A binder for the chloroplast large ribosomal subunit protein bL21c has to fit helices against a surface of β-strands and loops, where aliphatic and aromatic side chains lie close to charged and polar ones. The chemical problem is to cover the nonpolar groups without crowding them or leaving neighbouring charges in poor surroundings.

The target sequence is: MKYAIVEISGRQFWVETGKYYDFNRIPTKLGQEIILNRVLLVNNDGEVLVGKPYLDTVKIKGKVLEHRRGKKTIVYKMRPKKKTRKKQGHRQELTRILIEDITIK

The starting design, a 74-residue helical minibinder, is: QEEEEEEEEERLYILKLLLELRSSGNLSSDDKKAVDAVLKYYEEYTASGDPEGLRTLFRIAKLFLRHIAKKQHQ

Here is the predicted structure of the unmutated complex.
Amino acid sequence: MKYAIVEISGRQFWVETGKYYDFNRIPTKLGQEIILNRVLLVNNDGEVLVGKPYLDTVKIKGKVLEHRRGKKTIVYKMRPKKKTRKKQGHRQELTRILIEDITIK
Amino acid sequence: QEEEEEEEEERLYILKLLLELRSSGNLSSDDKKAVDAVLKYYEEYTASGDPEGLRTLFRIAKLFLRHIAKKQHQ
Repeated sequence: MKYAIVEISGRQFWVETGKYYDFNRIPTKLGQEIILNRVLLVNNDGEVLVGKPYLDTVKIKGKVLEHRRGKKTIVYKMRPKKKTRKKQGHRQELTRILIEDITIK
Repeated sequence: QEEEEEEEEERLYILKLLLELRSSGNLSSDDKKAVDAVLKYYEEYTASGDPEGLRTLFRIAKLFLRHIAKKQHQ
């Protein structure tokens, strides 16, 4: 099984090749390839490497598929009775990235 | 007045959970190998006195627990 744990914008994500994930918006063009270089861990078919804090020998190539908005985060629990329903419609901006390859030097 | 920091206790707690998970027999073969590898790095970083390596390990262990729990338990 081949996967990695990367850090993006202070958050850690489990990523596998051939799958896509939604990250906080990254200002890139659709179809552009990006390199995720803050890799905390890689598992390459049972060989696990852990960084100190990052592995500089691992490169993860991703391809930007789309920019989208999340639709979750409907938190209405703190309604101060201000008729602020539209203010509660918060949507997180996300960038969907396909993980194409995890390369270990 | 500061509250006592519980970060070290959290790290030890996560390590304890990984050890219990490793010995439970509930893991898939791939998950077991991953847990073993993380424990091996924990021993290595502890022996070398690498605090940043240990901090990284704890972040990884948290994701392992979430990922494994999602796969094995609902």

All structures and changes in binding described here are computational predictions, not experimental observations.

Initially, Ala37, Tyr41 and Tyr45 on the binder's second helix meet the target's Val48, Val50 and Lys52, respectively, and the binder's loop residue Asp50 forms a salt bridge with that lysine. The third helix lays Thr56, Leu57, Ile60, Leu63, Phe64 and His67 across a surface that includes the target's Ile5, Trp14, Leu40, Leu41, Val50 and Pro53. Every mutation is in the binder, and each variant is built from and compared with the current lead, at first the starting design.

Mutating Tyr41 to Phe and Tyr45 to Gly is expected to reduce affinity. No reliable complex emerges, so the new contacts are unknown. Phenylalanine keeps the ring that meets the target's Val50, whereas glycine removes the side chain beside its Lys52 and may loosen the second helix.

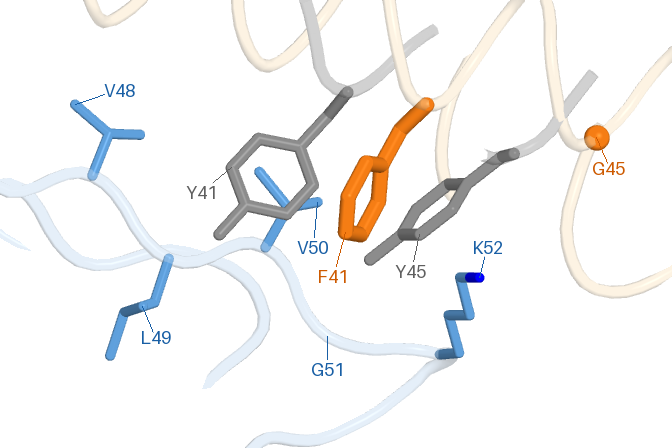
Tyr41 to Phe and Tyr45 to Gly near the target's Val50 and Lys52, with old side chains gray, new ones orange and target residues blue. The close-ups each come from a single predicted structure, whose polar contacts are dashed; the discussion ignores those that don't recur across predictions.

With Ser29 to Pro and Tyr41 to Lys, predicted affinity is essentially unchanged. Position 29 makes no lasting contact in either form. Lysine still rests against the target's Val50, presumably through its methylene groups, so a ring seems dispensable here. Elsewhere, the binder's Asp30 gains a backbone hydrogen bond to the target's Asn43 but approaches the like-charged Asp45.

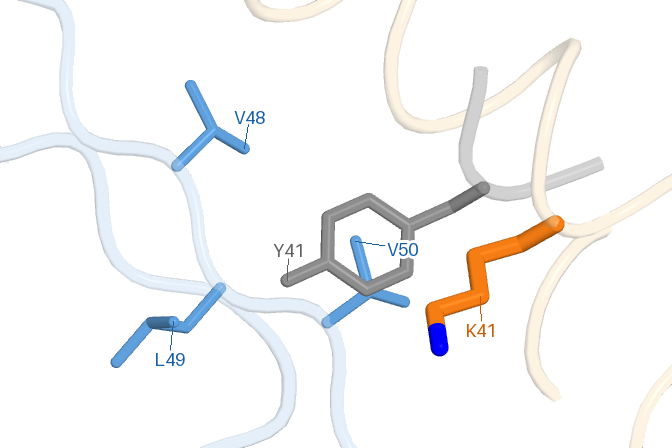
Tyr41 to Lys beside the target's Val48, Leu49 and Val50.

Combining Tyr41 to Lys with Thr56 to Tyr and Ile68 to Gln is expected to lower affinity. On the third helix, Thr56 originally touches the target's Leu40 and Pro53, while Ile68 has no steady partner. The variant's placement is uncertain, and these contacts do not explain the loss.

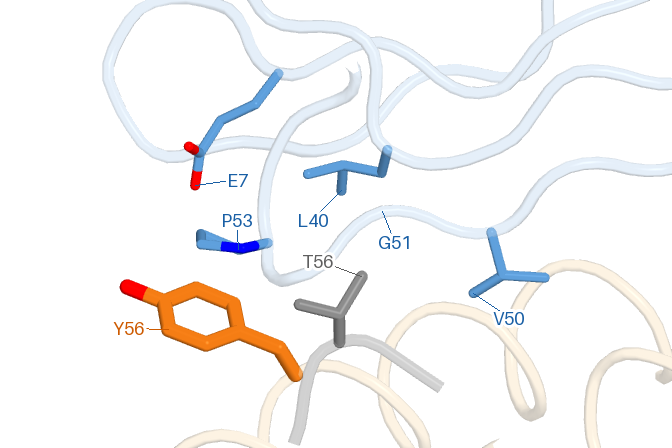
Thr56 to Tyr near the target's Leu40 and Pro53.

Asp30 to Asn, Ala34 to Glu and Ile60 to Tyr together bring a large drop in expected affinity. The first two positions, on the second helix, only graze the target, but Ile60 nestles among its Ile5, Leu40 and Leu41. Tyrosine may be too bulky there, and glutamate may be unwelcome near the target's Val48, although no dependable structure tests either idea.

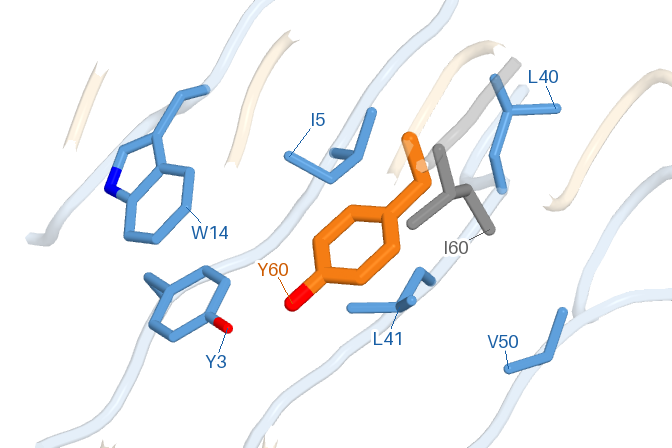
Ile60 to Tyr among the target's Ile5, Leu40 and Leu41.

A variant carrying Leu57 to Phe, Arg59 to Ile and Ile60 to Glu is expected to reduce affinity sharply. In the current lead, Leu57 contacts the target's Val50, and Arg59 brushes its Glu7 and Gln12. The binding mode becomes unclear. Burying a carboxylate in Ile60's hydrocarbon surroundings is a plausible cost, though the mutations cannot be separated.

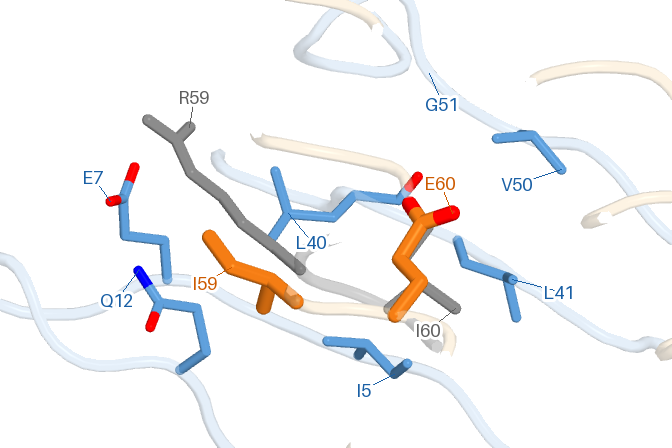
Ile60 to Glu and Arg59 to Ile near the target's Ile5, Glu7, Gln12, Leu40 and Leu41.

When Asp30 to Leu accompanies Ala37 to Leu and Asp50 to Asn, expected affinity falls. Asp30 had only skimmed the target's Met1. Leucine at 37 could crowd the target's Val48, and neutral asparagine cannot keep the salt bridge to its Lys52, but the modelled complex is too uncertain to confirm either cost.

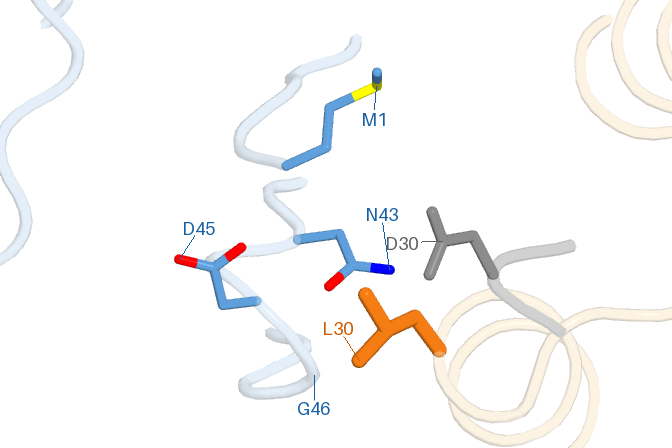
Asp30 to Leu near the target's Met1, Asn43, Asp45 and Gly46.

Tyr45 to Ala with Ile60 to Val leaves expected affinity about level. Alanine gives up the contact with the target's Lys52, while valine still reaches its Ile5, Leu40 and Leu41. The tyrosine thus appears expendable, and position 60 seems to accept a smaller β-branched hydrocarbon.

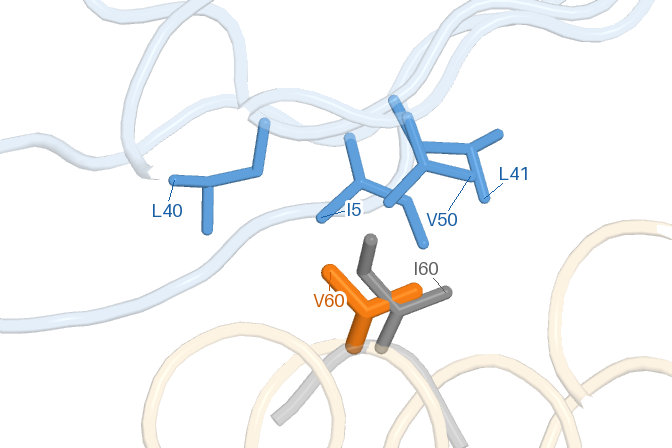
Ile60 to Val among the target's Ile5, Leu40, Leu41 and Val50.

Pairing Ala37 to Val with Tyr41 to Lys makes little difference to predicted affinity. The new residues keep their predecessors' partners, the target's Val48 and Val50, suggesting that this face of the second helix has some latitude. The binder's Asp50 settles against the target's Lys52, while Thr56 loses touch with the target's Leu40.

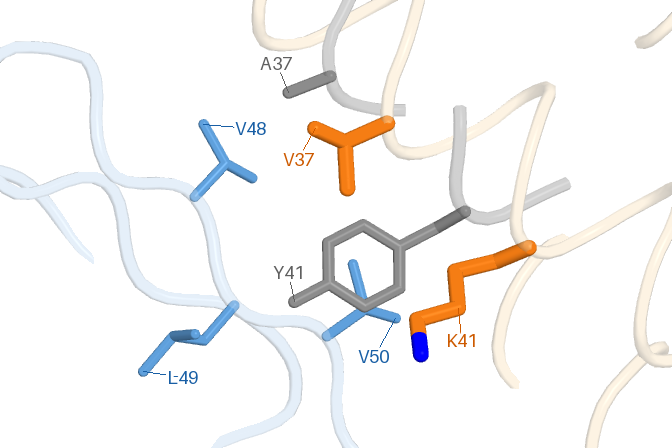
Tyr41 to Lys and Ala37 to Val along the target's Val48, Leu49 and Val50.

For Tyr41 to Trp and Phe64 to Ile, the prediction is roughly unaltered affinity. Tryptophan maintains contact with the target's Val50. Isoleucine only grazes the target's Ile5, Trp14 and Leu41, which phenylalanine had covered. Either that packing matters little or something offsets its loss, perhaps the larger ring at 41 or the backbone hydrogen bond gained between the binder's Asp30 and the target's Asn43.

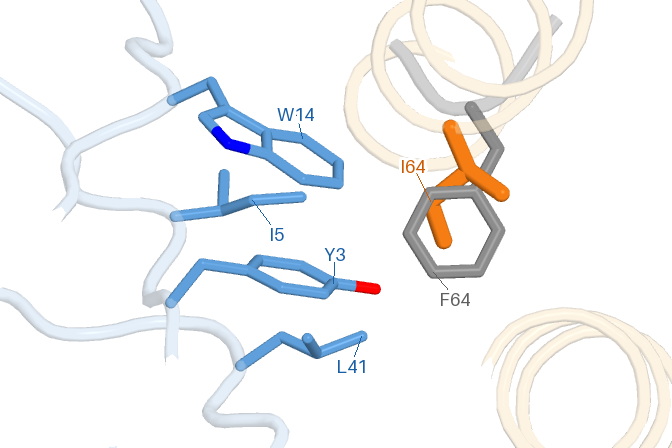
Phe64 to Ile near the target's Tyr3, Ile5, Trp14 and Leu41.

Changing Asp50 to Gln and His67 to Phe is expected to weaken binding. Glutamine removes the charge paired with the target's Lys52, and phenylalanine replaces a polar ring against its Trp14 with a larger, nonpolar one. Either could matter, and no trustworthy arrangement distinguishes them.

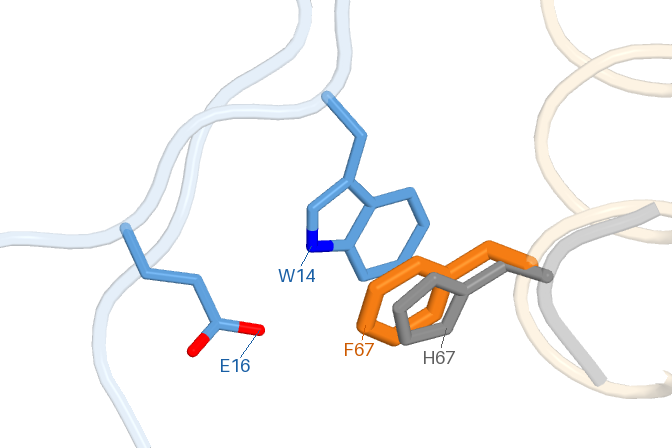
His67 to Phe beside the target's Trp14 and Glu16.

Ala37 to Gly, Tyr45 to Arg and Leu57 to Val are jointly expected to reduce affinity. The variant cannot be placed with confidence. The smaller residues may thin the packing against the target's Val48 and Val50, glycine may destabilise the helix, and arginine would bring positive charge toward the target's Lys52.

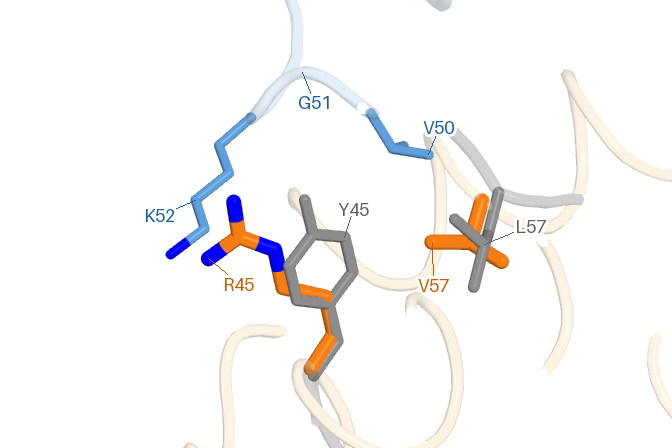
Tyr45 to Arg and Leu57 to Val near the target's Val50 and Lys52, with the variant overlaid on the earlier design's pose.

Introducing Asp30 to Glu, Ile60 to Leu and Leu63 to Glu lowers predicted affinity. Leu63 ordinarily lies against the target's Ile5, Gln12 and Phe13, a largely nonpolar setting that probably suits a carboxylate poorly. With the geometry unresolved, the altered branching at 60 and longer acid at 30 also remain possible causes.

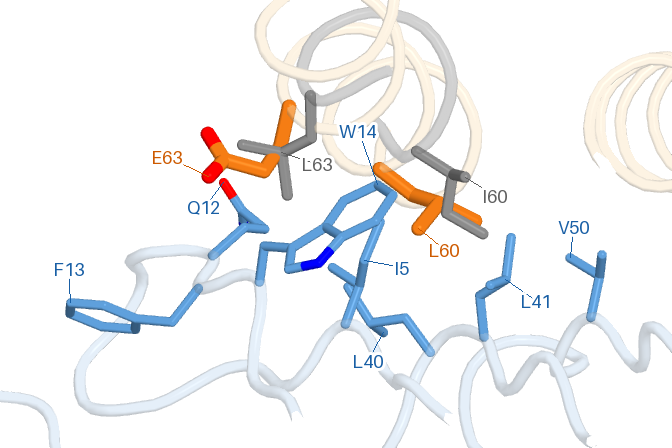
Leu63 to Glu and Ile60 to Leu near the target's Ile5, Gln12, Phe13, Leu40 and Leu41.

Pro51 to Val together with Leu63 to Val is expected to enhance affinity, and this variant becomes the current lead. Position 51, early in the third helix, has no steady target contact before or after. Val63 retains the target's Ile5 and Gln12 and exchanges Phe13 for Trp14. The shorter side chain may seat the helix better, although replacing proline could help through the binder's own fold.

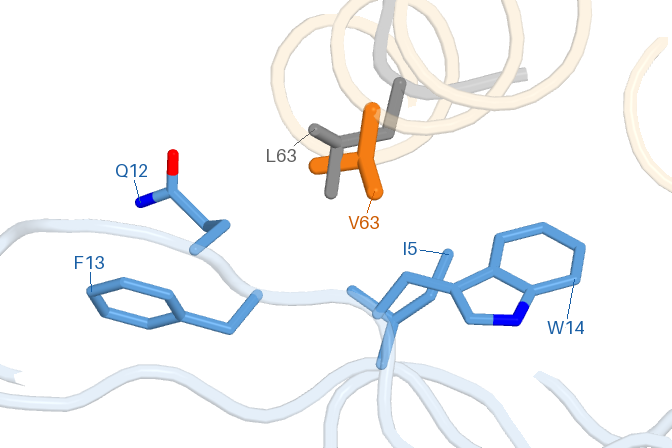
Leu63 to Val against the target's Ile5, Gln12, Phe13 and Trp14.

On this background, Thr56 to Tyr, Arg59 to Leu and Ile68 to Gln raise expected affinity, and all three are carried forward. Tyrosine keeps contact with the target's Pro53, a good partner for an aromatic face, and Gln68 lightly touches its Trp14. Leu59 stays against the target's Gln12 but forfeits the salt bridge that Arg59 makes with its Glu7 in the preceding lead.

The binder's Phe64 also withdraws from the target's Tyr3, Ile5 and Leu41, while Asp30 gains the backbone hydrogen bond to the target's Asn43 and nears its Asp45. Since Tyr56 and Gln68 appeared earlier in a variant predicted to bind more weakly, their value may depend on the accompanying residues.

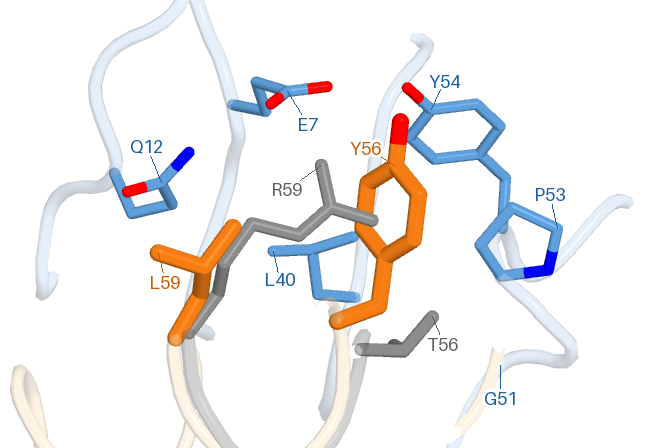
Thr56 to Tyr and Arg59 to Leu near the target's Glu7, Gln12, Leu40 and Pro53.

Adding Asp30 to Ala and Ala37 to Val is expected to enhance affinity, and both enter the current lead. Alanine surrenders hydrogen bonds to the backbone of the target's Met1 and Gly46, but preserves the backbone bond to Asn43 and touches Asp45 without charge repulsion. Val37 remains against the target's Val48. Relief of repulsion is a reasonable inference, although the mutation is not isolated, and asparagine and leucine at 30 appeared in unfavourable combinations on the starting design.

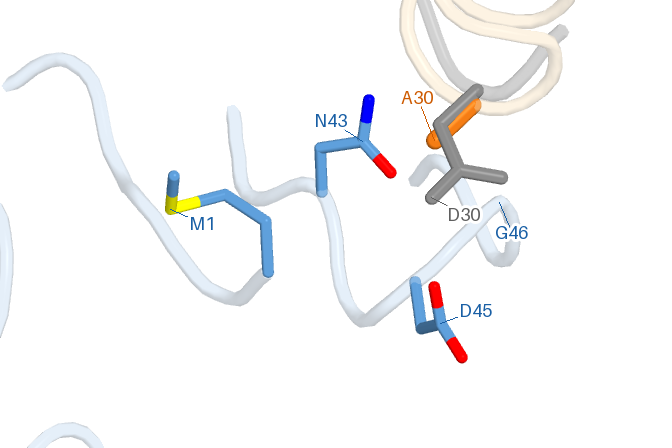
Asp30 to Ala beside the target's Met1, Asn43, Asp45 and Gly46.

Asp31 to Ile with Arg66 to Asn is expected to diminish affinity, so neither is retained. On the second helix, isoleucine trades a hydrogen bond to the target's Tyr3 for contact with its Trp14. On the third, asparagine loses arginine's faint contact with the target's Gln12. The binder's Ala30 backbone and Phe64 now engage the target's Tyr3, but these gains apparently fail to compensate.

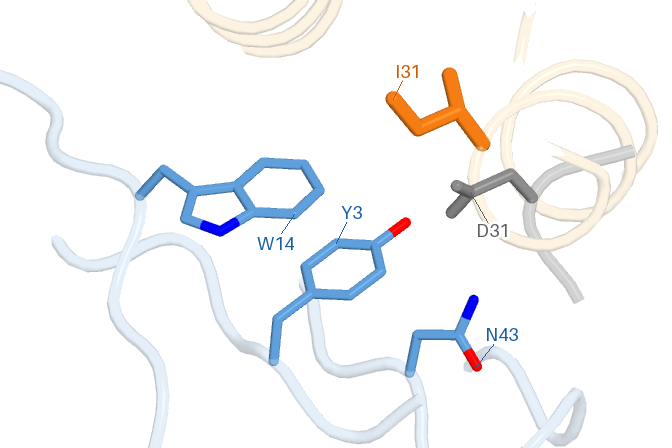
Asp31 to Ile near the target's Tyr3, Trp14 and Asn43.

The best design overall therefore carries Ala30, Val37, Val51, Tyr56, Leu59, Val63 and Gln68. Its interface is modelled with confidence, and its predicted affinity is much greater than at the start.

Its sequence is: QEEEEEEEEERLYILKLLLELRSSGNLSSADKKAVDVVLKYYEEYTASGDVEGLRYLFLIAKVFLRHQAKKQHQ

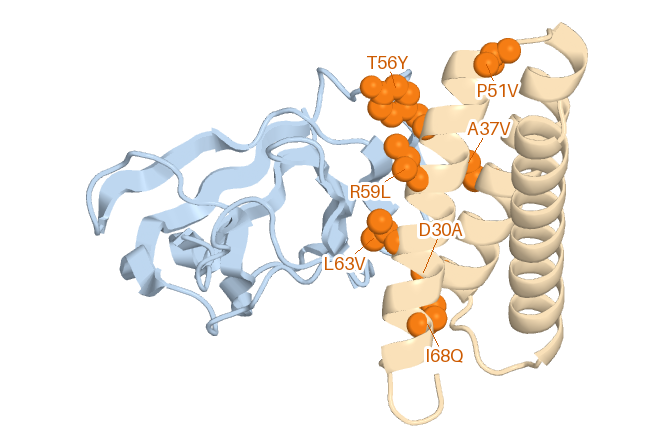
The final complex, with the target pale blue, the binder pale orange and side chains that differ from the start as orange spheres.

For this target, the predictions favor compact β-branched hydrocarbons at binder positions 60 and 63, covering the target's Leu40, Leu41, Ile5 and Trp14. Around them, the binder's Tyr56 meets the target's Leu40 and Pro53, Leu59 meets its Gln12, and Phe64 and His67 meet its Trp14. On the second helix, the preference is for alanine or valine at 37 against the target's Val48, and a side chain with ample carbon surface at 41 against its Val50. Nearby, the favored design has a small neutral residue at 30 beside the target's Asp45, and a hydrogen-bonding one at 31 for its Tyr3.

The predictions argue against acids at binder positions 60 and 63, a bulky aromatic at 60, glycine within the second helix and loss of the charge at 50, although that salt bridge does not persist in the final model. Because the mutations occur in groups, each preference remains an inference.